# Mutations in a minibinder against a bacterial CheW-like domain-containing protein

The target was a bacterial CheW-like domain-containing protein.

Target sequence: MNTTNNEVTPKTPDTKPSTAKDENDNKYLLFSIGKEIFGVPLMGVREVTEPQKVKPIANTSKHFLGVINIRGEIIGVIDLRIRLSHPAEKTPFMAMIIFETAVGPMAALVDKVESVSIIEEKNIDRNPNISSDFPQKYLMGIGKLNDDLITLINLNDVLGVETLNSFRTTKMG

Starting binder sequence: SARERIRELYRQFEEALASGDEARAKEALEELIKVAEESGNKEAAEFFRRRRDIINALGAKEFKRLFPGFGRRFFEEQ

Here is the predicted structure of the unmutated complex.
């Protein structure tokens, strides 16, 4: 019996925004982990919700908490606080950001969602000479907004890679 | 009590969002901010200011879609 193989092509979100004003995706969802403020392109965000109980999965990295079921979809959950070696304490402001990735939707657990803001290209340093907690290929730049520095990252690539590493199908081959 | 006022105002905010009444939702948020400040709860006040700022950036419809029920557990009714 053949098993379904999902390594042929990663799924691309088929998002057809009804608004023409979302061109350029210069809006960012800003969130914090510890004292650092991060930003992700808003166009890749499916929704932001309260944390849900996660079903753990054995033999995964510490920052891969497991899966949740949202409206029938099984969604992997990465705790970015643990991934970045920050305290993972419960607070009333914790949030899950459900993000579209190449392998489907994924959830990132963060300390707090700060805002949605426009960050103009002129305020983004695309080649910053500072280290980030994420690999350089996921760093989109350092944005400046009202004296705050925002680490702009591509979470859909990070979450997709983390999920593939956690659920590799090499055992089927 | 201040907690009871916040819970009732948050309910009004949710009803305004459900009906698409952005002006009413923003009014409820301004009252929430005032009550939180009067009770000395700076974290709650900042939380409600963030929601106002996000609604200003998105509009009430996109806010409701992207933030379904977000924050309810923080002010959930007992």

All structures were predicted, and all outcomes came from scoring their interfaces rather than from measurement.

Variant 1. With tryptophan in place of Phe67 and tyrosine in place of Pro68, the binder came out far behind the starting design in the prediction. The original loop residues had rested against target Val48 and Glu47, respectively, whereas the variant could not be placed reliably. Two larger side chains may have crowded this target strand.

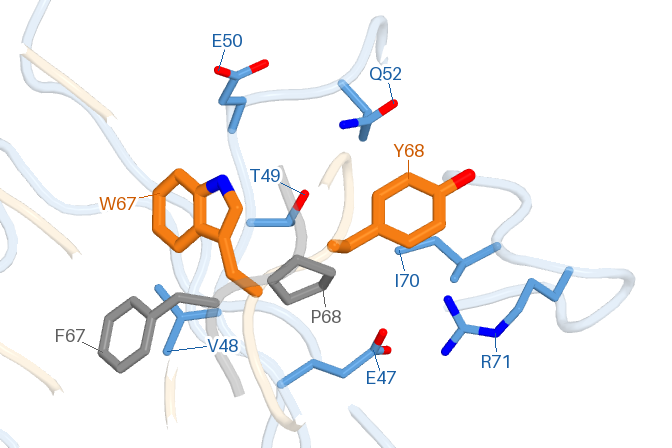
Tryptophan in place of Phe67 and tyrosine in place of Pro68 near target Glu47 and Val48, with old side chains gray, new ones orange and target residues blue. These views use one predicted model apiece and draw its polar contacts as dashes; only those that persist from model to model count as bonds in the text.

Variant 2. Alanine in place of Leu58 and tyrosine in place of Phe70 made the binder inferior by the score. Leu58, in helix 3, had touched target Val116, while loop residue Phe70 lay against target Thr49, Glu50 and Ala95. The binding mode became uncertain, perhaps through lost nonpolar contact or a poorly accommodated hydroxyl.

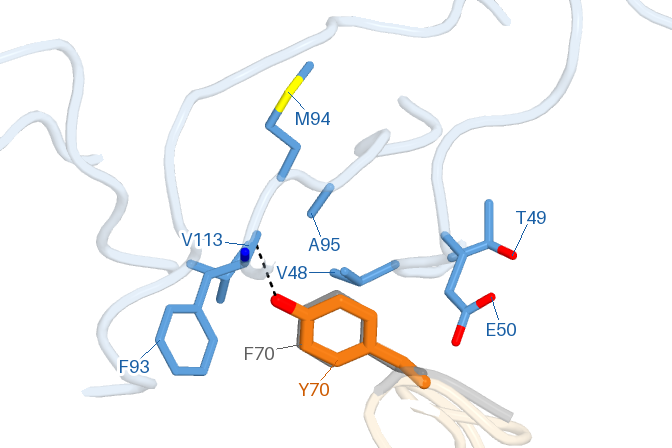
Tyrosine in place of Phe70, with target Thr49, Glu50 and Ala95.

Variant 3. The prediction put a binder with tryptophan in place of Leu66 and tyrosine in place of Arg73 behind the starting design. Leu66, in helix 4, and Arg73, in the loop, had made backbone hydrogen bonds to target Val48 and Glu50, respectively. No dependable model emerged to show whether these survived.

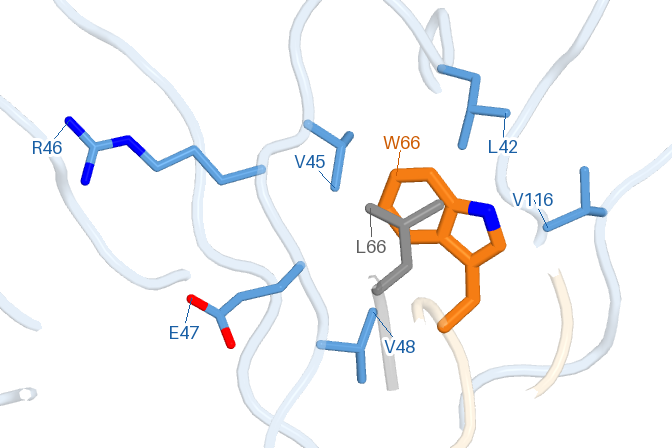
Tryptophan in place of Leu66, with target Leu42, Val45 and Val48.

Variant 4. Aspartate in place of Glu43 and glutamate in place of Ala57, both in binder helix 3, came out ahead in the prediction. Asp43 retained contact with target Phe93 and added Pro92. Glu57 kept the backbone hydrogen bond to target Lys27 and the contact with Val116, while gaining a salt bridge to that lysine and packing against it and Ile118. Charge pairing and wider coverage plausibly helped, though neither mutation was tested alone. Both were carried forward in the current lead.

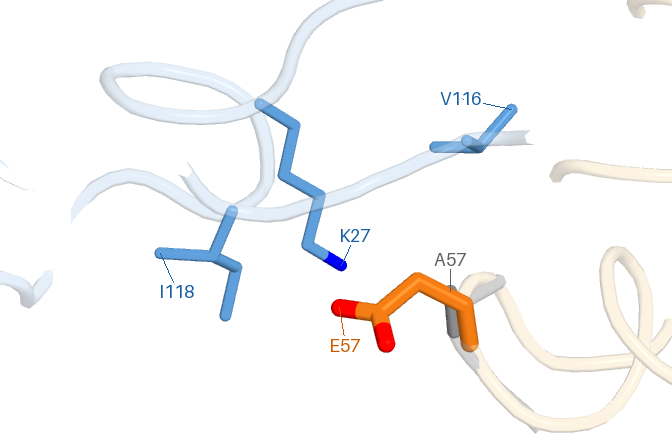
Glutamate in place of Ala57, with target Lys27, Val116 and Ile118.

Variant 5. Leucine in place of Phe47 and tyrosine in place of Leu66 left the binder about level with the current lead. In helix 3, Leu47 only grazed target Phe93, against which the phenylalanine had packed. Tyr66 preserved contacts with target Leu42, Val45 and Val48 and added a hydrogen bond to Asn24. Elsewhere, binder Glu57 lost its salt bridge and Phe74 left target Pro92. Gains and losses may have cancelled, and neither mutation was kept.

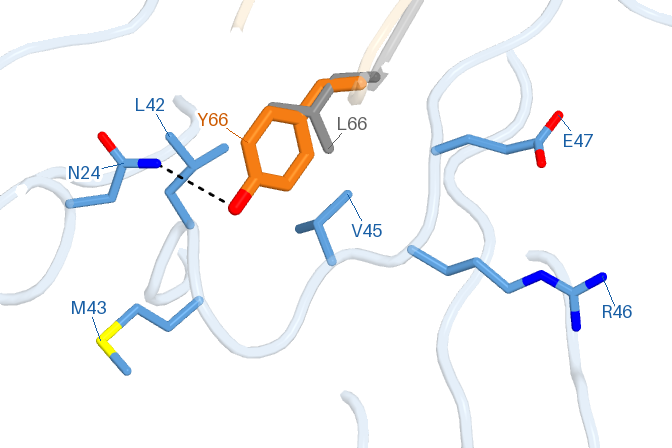
Tyrosine in place of Leu66, with target Asn24, Leu42 and Val45.

Variant 6. A binder carrying aspartate in place of Glu62 and leucine in place of Arg73 was inferior by the score. Position 62, in helix 4, lost its marginal contact with target Asn24. Leu73 kept the backbone hydrogen bond to target Glu50 but no longer lay against it, suggesting that a long, positive side chain suited this acidic neighbour better.

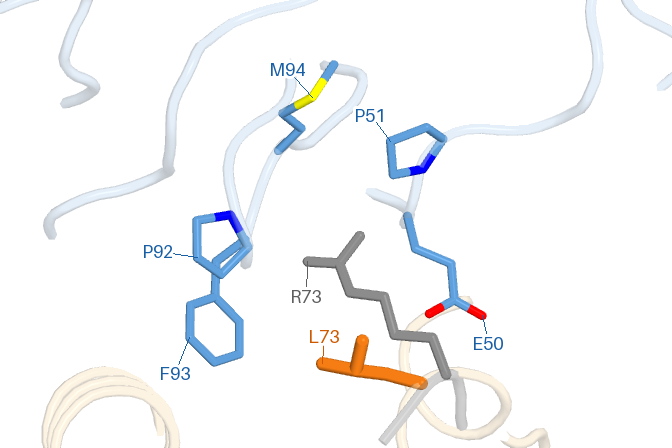
Leucine in place of Arg73, with target Glu50 and Pro92.

Variant 7. Leucine in place of Phe67, together with tyrosine in place of Phe74, fell far behind in the prediction. These binder loop phenylalanines had contacted target Val48 and Pro92, respectively, and without them the complex was uncertain. As in variant 1, a large setback accompanied the loss of Phe67.

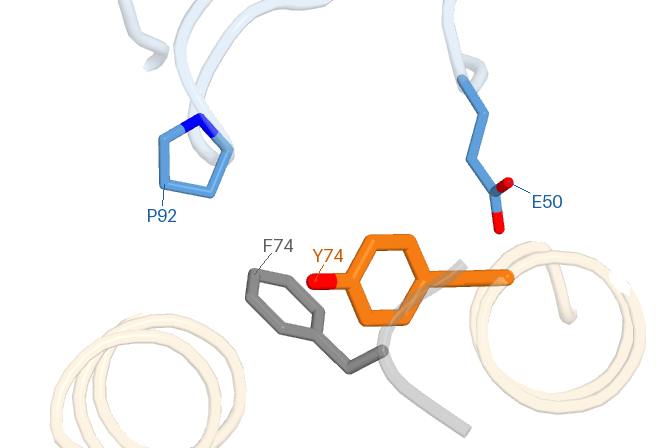
Tyrosine in place of Phe74, overlaid on the earlier design's pose, with target Glu50 and Pro92.

Variant 8. With phenylalanine in place of Asp43 and tyrosine in place of Glu57, the binder was far inferior by the score and had no reliable placement. Asp43 had met target Pro92 and Phe93, and Glu57 had paired with target Lys27. Neutral rings could not reproduce that charge pairing and may also have been too bulky.

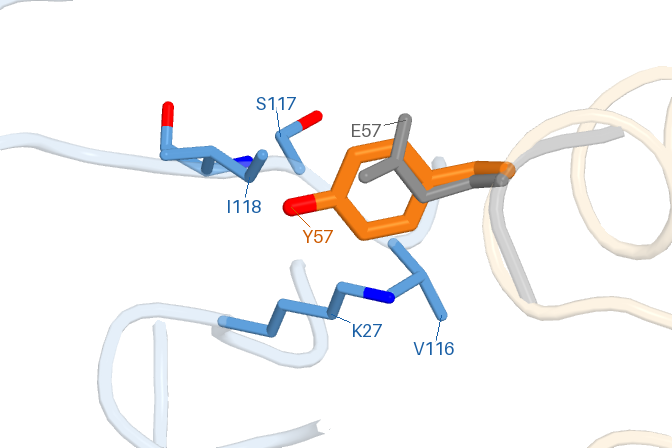
Tyrosine in place of Glu57, overlaid on the earlier design's pose, with target Lys27, Val116 and Ile118.

Variant 9. Arginine in place of Glu57 and tryptophan in place of Leu66 left the binder behind in the prediction. Arg57 lost the salt bridge and backbone hydrogen bond to target Lys27, consistent with repulsion between positive charges, and only brushed that region. Trp66 kept the leucine's contacts, reached target Asn24 and hydrogen-bonded to the target's Val45 backbone. Binder Phe67 gained target Val116, while binder Phe74 lost target Pro92. The added contacts apparently did not offset the losses.

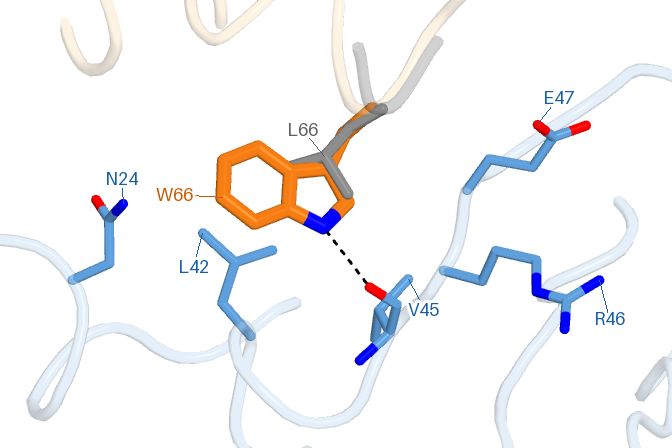
Tryptophan in place of Leu66, with target Asn24, Leu42 and Val45.

Variant 10. By the score, isoleucine in place of Phe47 with leucine in place of Phe67 was far inferior. The binder's two rings had rested on target Phe93 and Val48, and the variant gave no trustworthy complex. Since variant 5 had tolerated an aliphatic residue at position 47, losing Phe67 seemed the likelier cause.

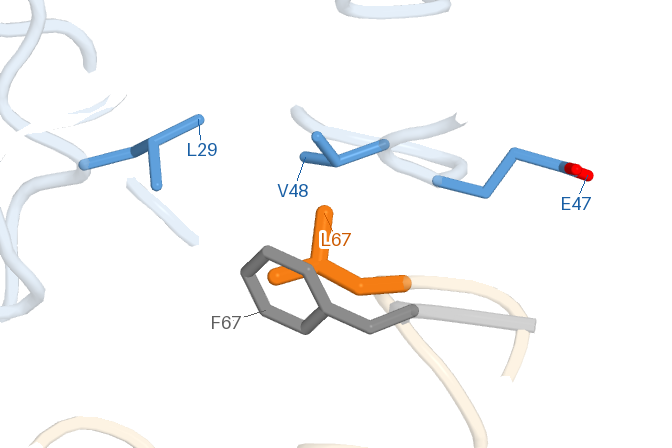
Leucine in place of Phe67, overlaid on the earlier design's pose, with target Leu29, Glu47 and Val48.

Variant 11. Tyrosine in place of Phe47 and alanine in place of Leu66 put the binder far behind in the prediction, with its position unresolved. Alanine was probably too short to cover target Leu42 and Val45 as leucine had, although the new hydroxyl near target Phe93 may also have contributed.

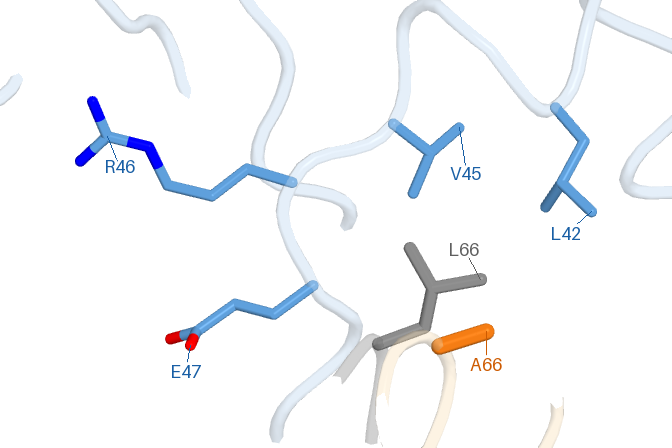
Alanine in place of Leu66, with target Leu42 and Val45.

Variant 12. The binder with glutamine in place of Arg65 and phenylalanine in place of Arg73 proved inferior by the score. Position 65, in helix 4, only skimmed target Arg46 and Glu47 before and after. Phe73 settled against target Pro92 instead of Glu50, while binder Arg72 lost its backbone hydrogen bond to that glutamate and binder Glu57 lost its salt bridge. A looser hold by the loop was a plausible explanation.

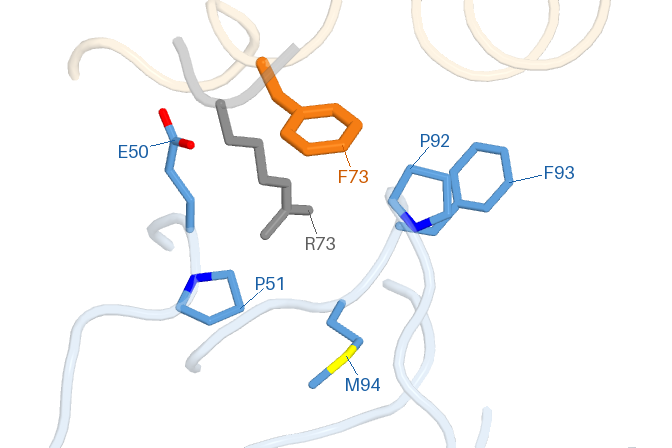
Phenylalanine in place of Arg73, with target Glu50 and Pro92.

Variant 13. Aspartate in place of Glu62 and tyrosine in place of Phe67 came out far behind in the prediction, without a credible binding mode. Binder Glu62 had scarcely reached target Asn24, whereas Phe67 had sat against target Val48. Even one added hydroxyl may have been unwelcome at that nonpolar contact.

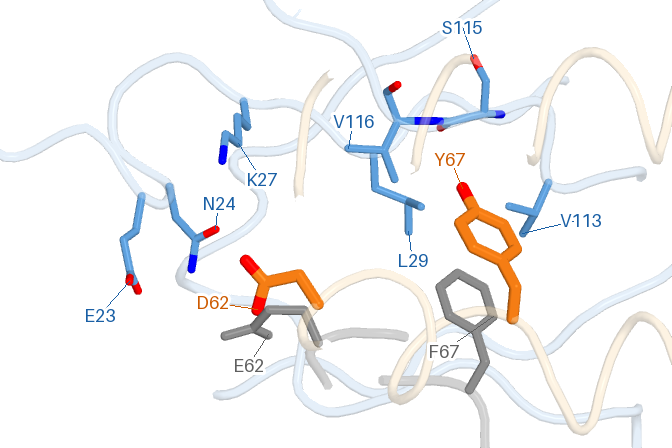
Tyrosine in place of Phe67 and aspartate in place of Glu62, with target Asn24, Leu29 and Val116.

Variant 14. Tyrosine in place of Phe47 and tryptophan in place of Arg50, both in binder helix 3, were together inferior by the score. Tyr47 still met target Phe93. Trp50 packed against target Val113 and Glu114 and hydrogen-bonded to their backbones. It removed a like charge near target Lys112 but sacrificed the salt bridge to Glu114, possibly a poor exchange. The binder's Glu57 salt bridge and Arg72 backbone hydrogen bond also disappeared.

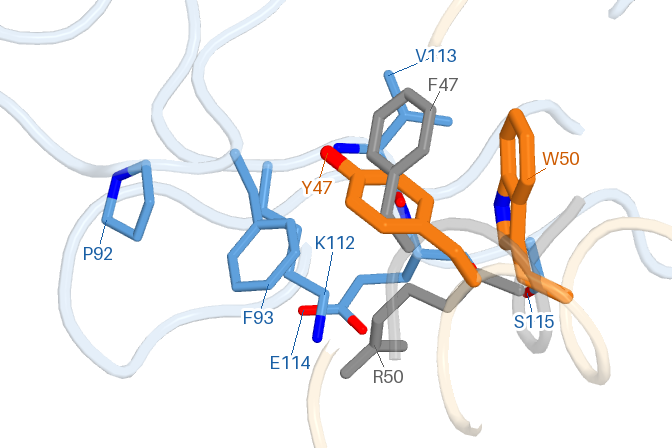
Tryptophan in place of Arg50 and tyrosine in place of Phe47, with target Phe93, Lys112 and Glu114.

Variant 15. With phenylalanine in place of Leu66 and tryptophan in place of Phe74, the binder came out far ahead in the prediction. Phe66 kept the packing against target Leu42 and Val45 and the backbone hydrogen bond to Val48. Trp74 stayed on target Pro92, and binder Phe67 additionally reached target Val116. Larger aromatic surfaces may have fitted these nonpolar patches more fully, but the similar contacts did not explain the size of the gain or show which mutation drove it. This variant became the current lead.

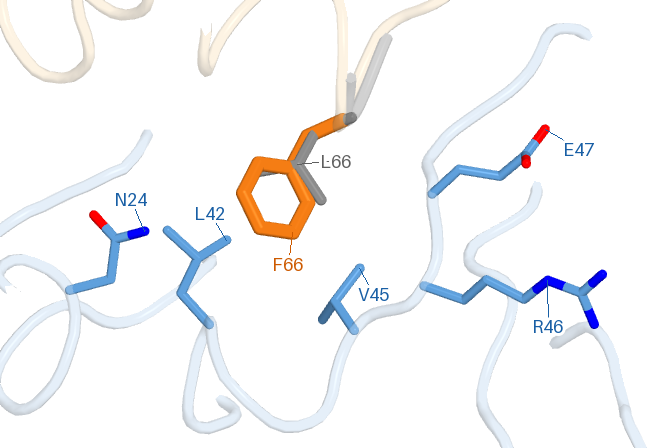
Phenylalanine in place of Leu66, with target Leu42 and Val45.

Variant 16. Alanine in place of Ser39, in binder helix 2, and tyrosine in place of Phe48, in helix 3, gave a design far inferior to the current lead by the score. Neither position steadily touched the target before or after, so the effect was presumably indirect. Binder Asp43 and Arg73 lost interactions with target Pro92, and binder Glu46 left target Phe93, although binder Arg50 and Phe70 gained packing against target Glu114 and Ala95, respectively.

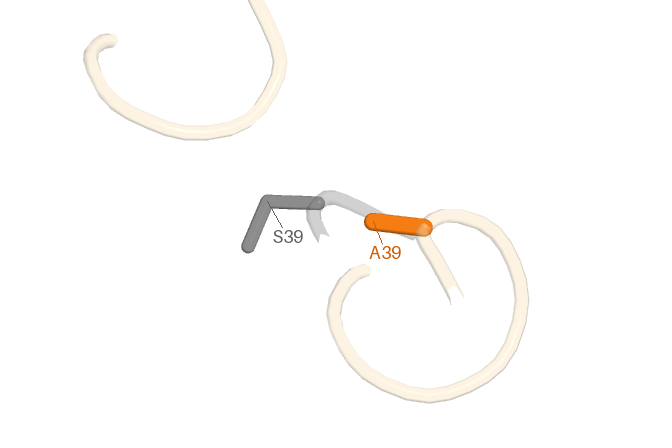
Alanine in place of Ser39, with no target residue near enough to be drawn.

Variant 17. The prediction placed a binder with tyrosine in place of Phe47 and tryptophan in place of Arg73 far behind. Tyr47 stayed on target Phe93 and added a hydrogen bond to Glu50. In the current lead, Arg73 had formed a salt bridge with target Glu50 and hydrogen bonds to the backbones of Pro92 and Met94. Trp73 offered only packing against target Glu50 and Pro92 and a backbone hydrogen bond to the former, probably a poor substitute for that polar network. Binder Asp43 also left target Pro92.

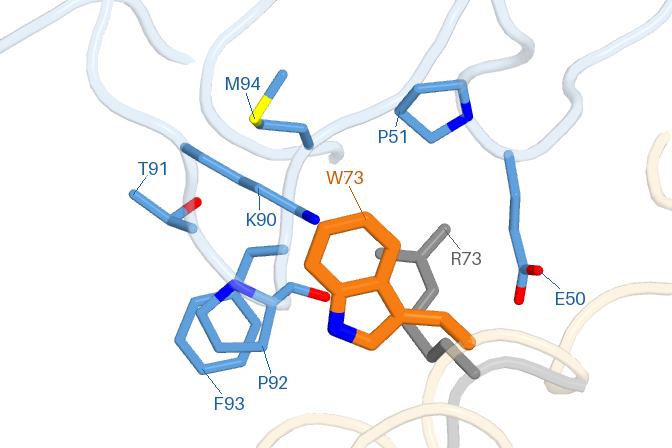
Tryptophan in place of Arg73, with target Glu50, Pro92 and Met94.

Variant 18. Threonine in place of Pro68 and methionine in place of Phe70 made the binder far inferior by the score. Thr68 lost proline's contact with target Glu47. Met70 lay against target Val48, Thr49, Glu50 and Ala95, whereas the current lead's Phe70 had only grazed Glu50. Binder Phe66, Phe67 and Gly69 also gained contacts, but Arg73 lost its salt bridge, and Asp43 and Glu46 left target Pro92 and Phe93, respectively. The loop seemed to have gained contacts at the expense of more useful ones.

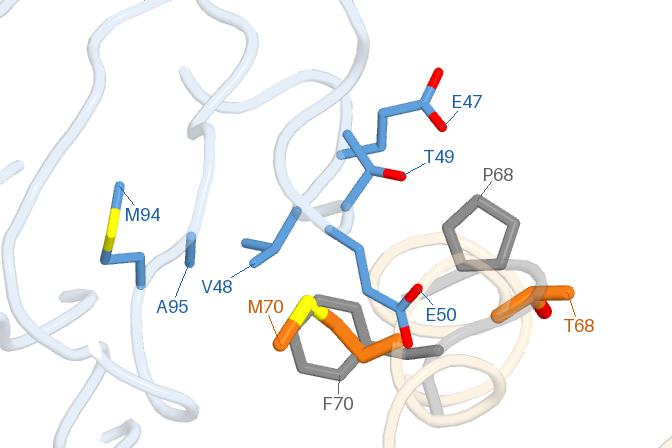
Methionine in place of Phe70 and threonine in place of Pro68, with target Glu47, Glu50 and Ala95.

The best design overall was variant 15, which had a confidently modelled interface and came out far ahead of the start in the prediction. It carried aspartate in place of Glu43, glutamate in place of Ala57, phenylalanine in place of Leu66 and tryptophan in place of Phe74.

Final binder sequence: SARERIRELYRQFEEALASGDEARAKEALEELIKVAEESGNKDAAEFFRRRRDIINELGAKEFKRFFPGFGRRWFEEQ

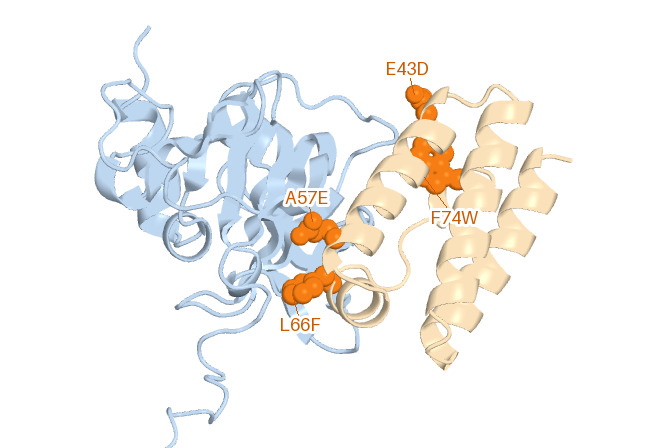
The final complex, with the target pale blue, the binder pale orange and side chains that differ from the start as orange spheres.

The predictions favored aromatic binder residues on the target's nonpolar patches: Phe66 on target Leu42 and Val45, Phe67 on target Val48 and Val116, Trp74 on target Pro92, and Phe47 on target Phe93. Around these, they favored complementary charges, with Glu57 facing target Lys27, Arg50 facing target Glu114 and Arg73 facing target Glu50. A short, acidic Asp43 beside target Pro92 and Phe93, and backbone hydrogen bonds to target Val48 and Glu50, supported this arrangement.

In the binder, the predictions disfavored replacing Phe67 or Arg73, shrinking position 66 to alanine, and putting a positive or aromatic residue at position 57 or tyrosine at position 47. Extra contacts alone did not ensure better predicted binding. Because the mutations always came in pairs, each single-position preference remained an inference.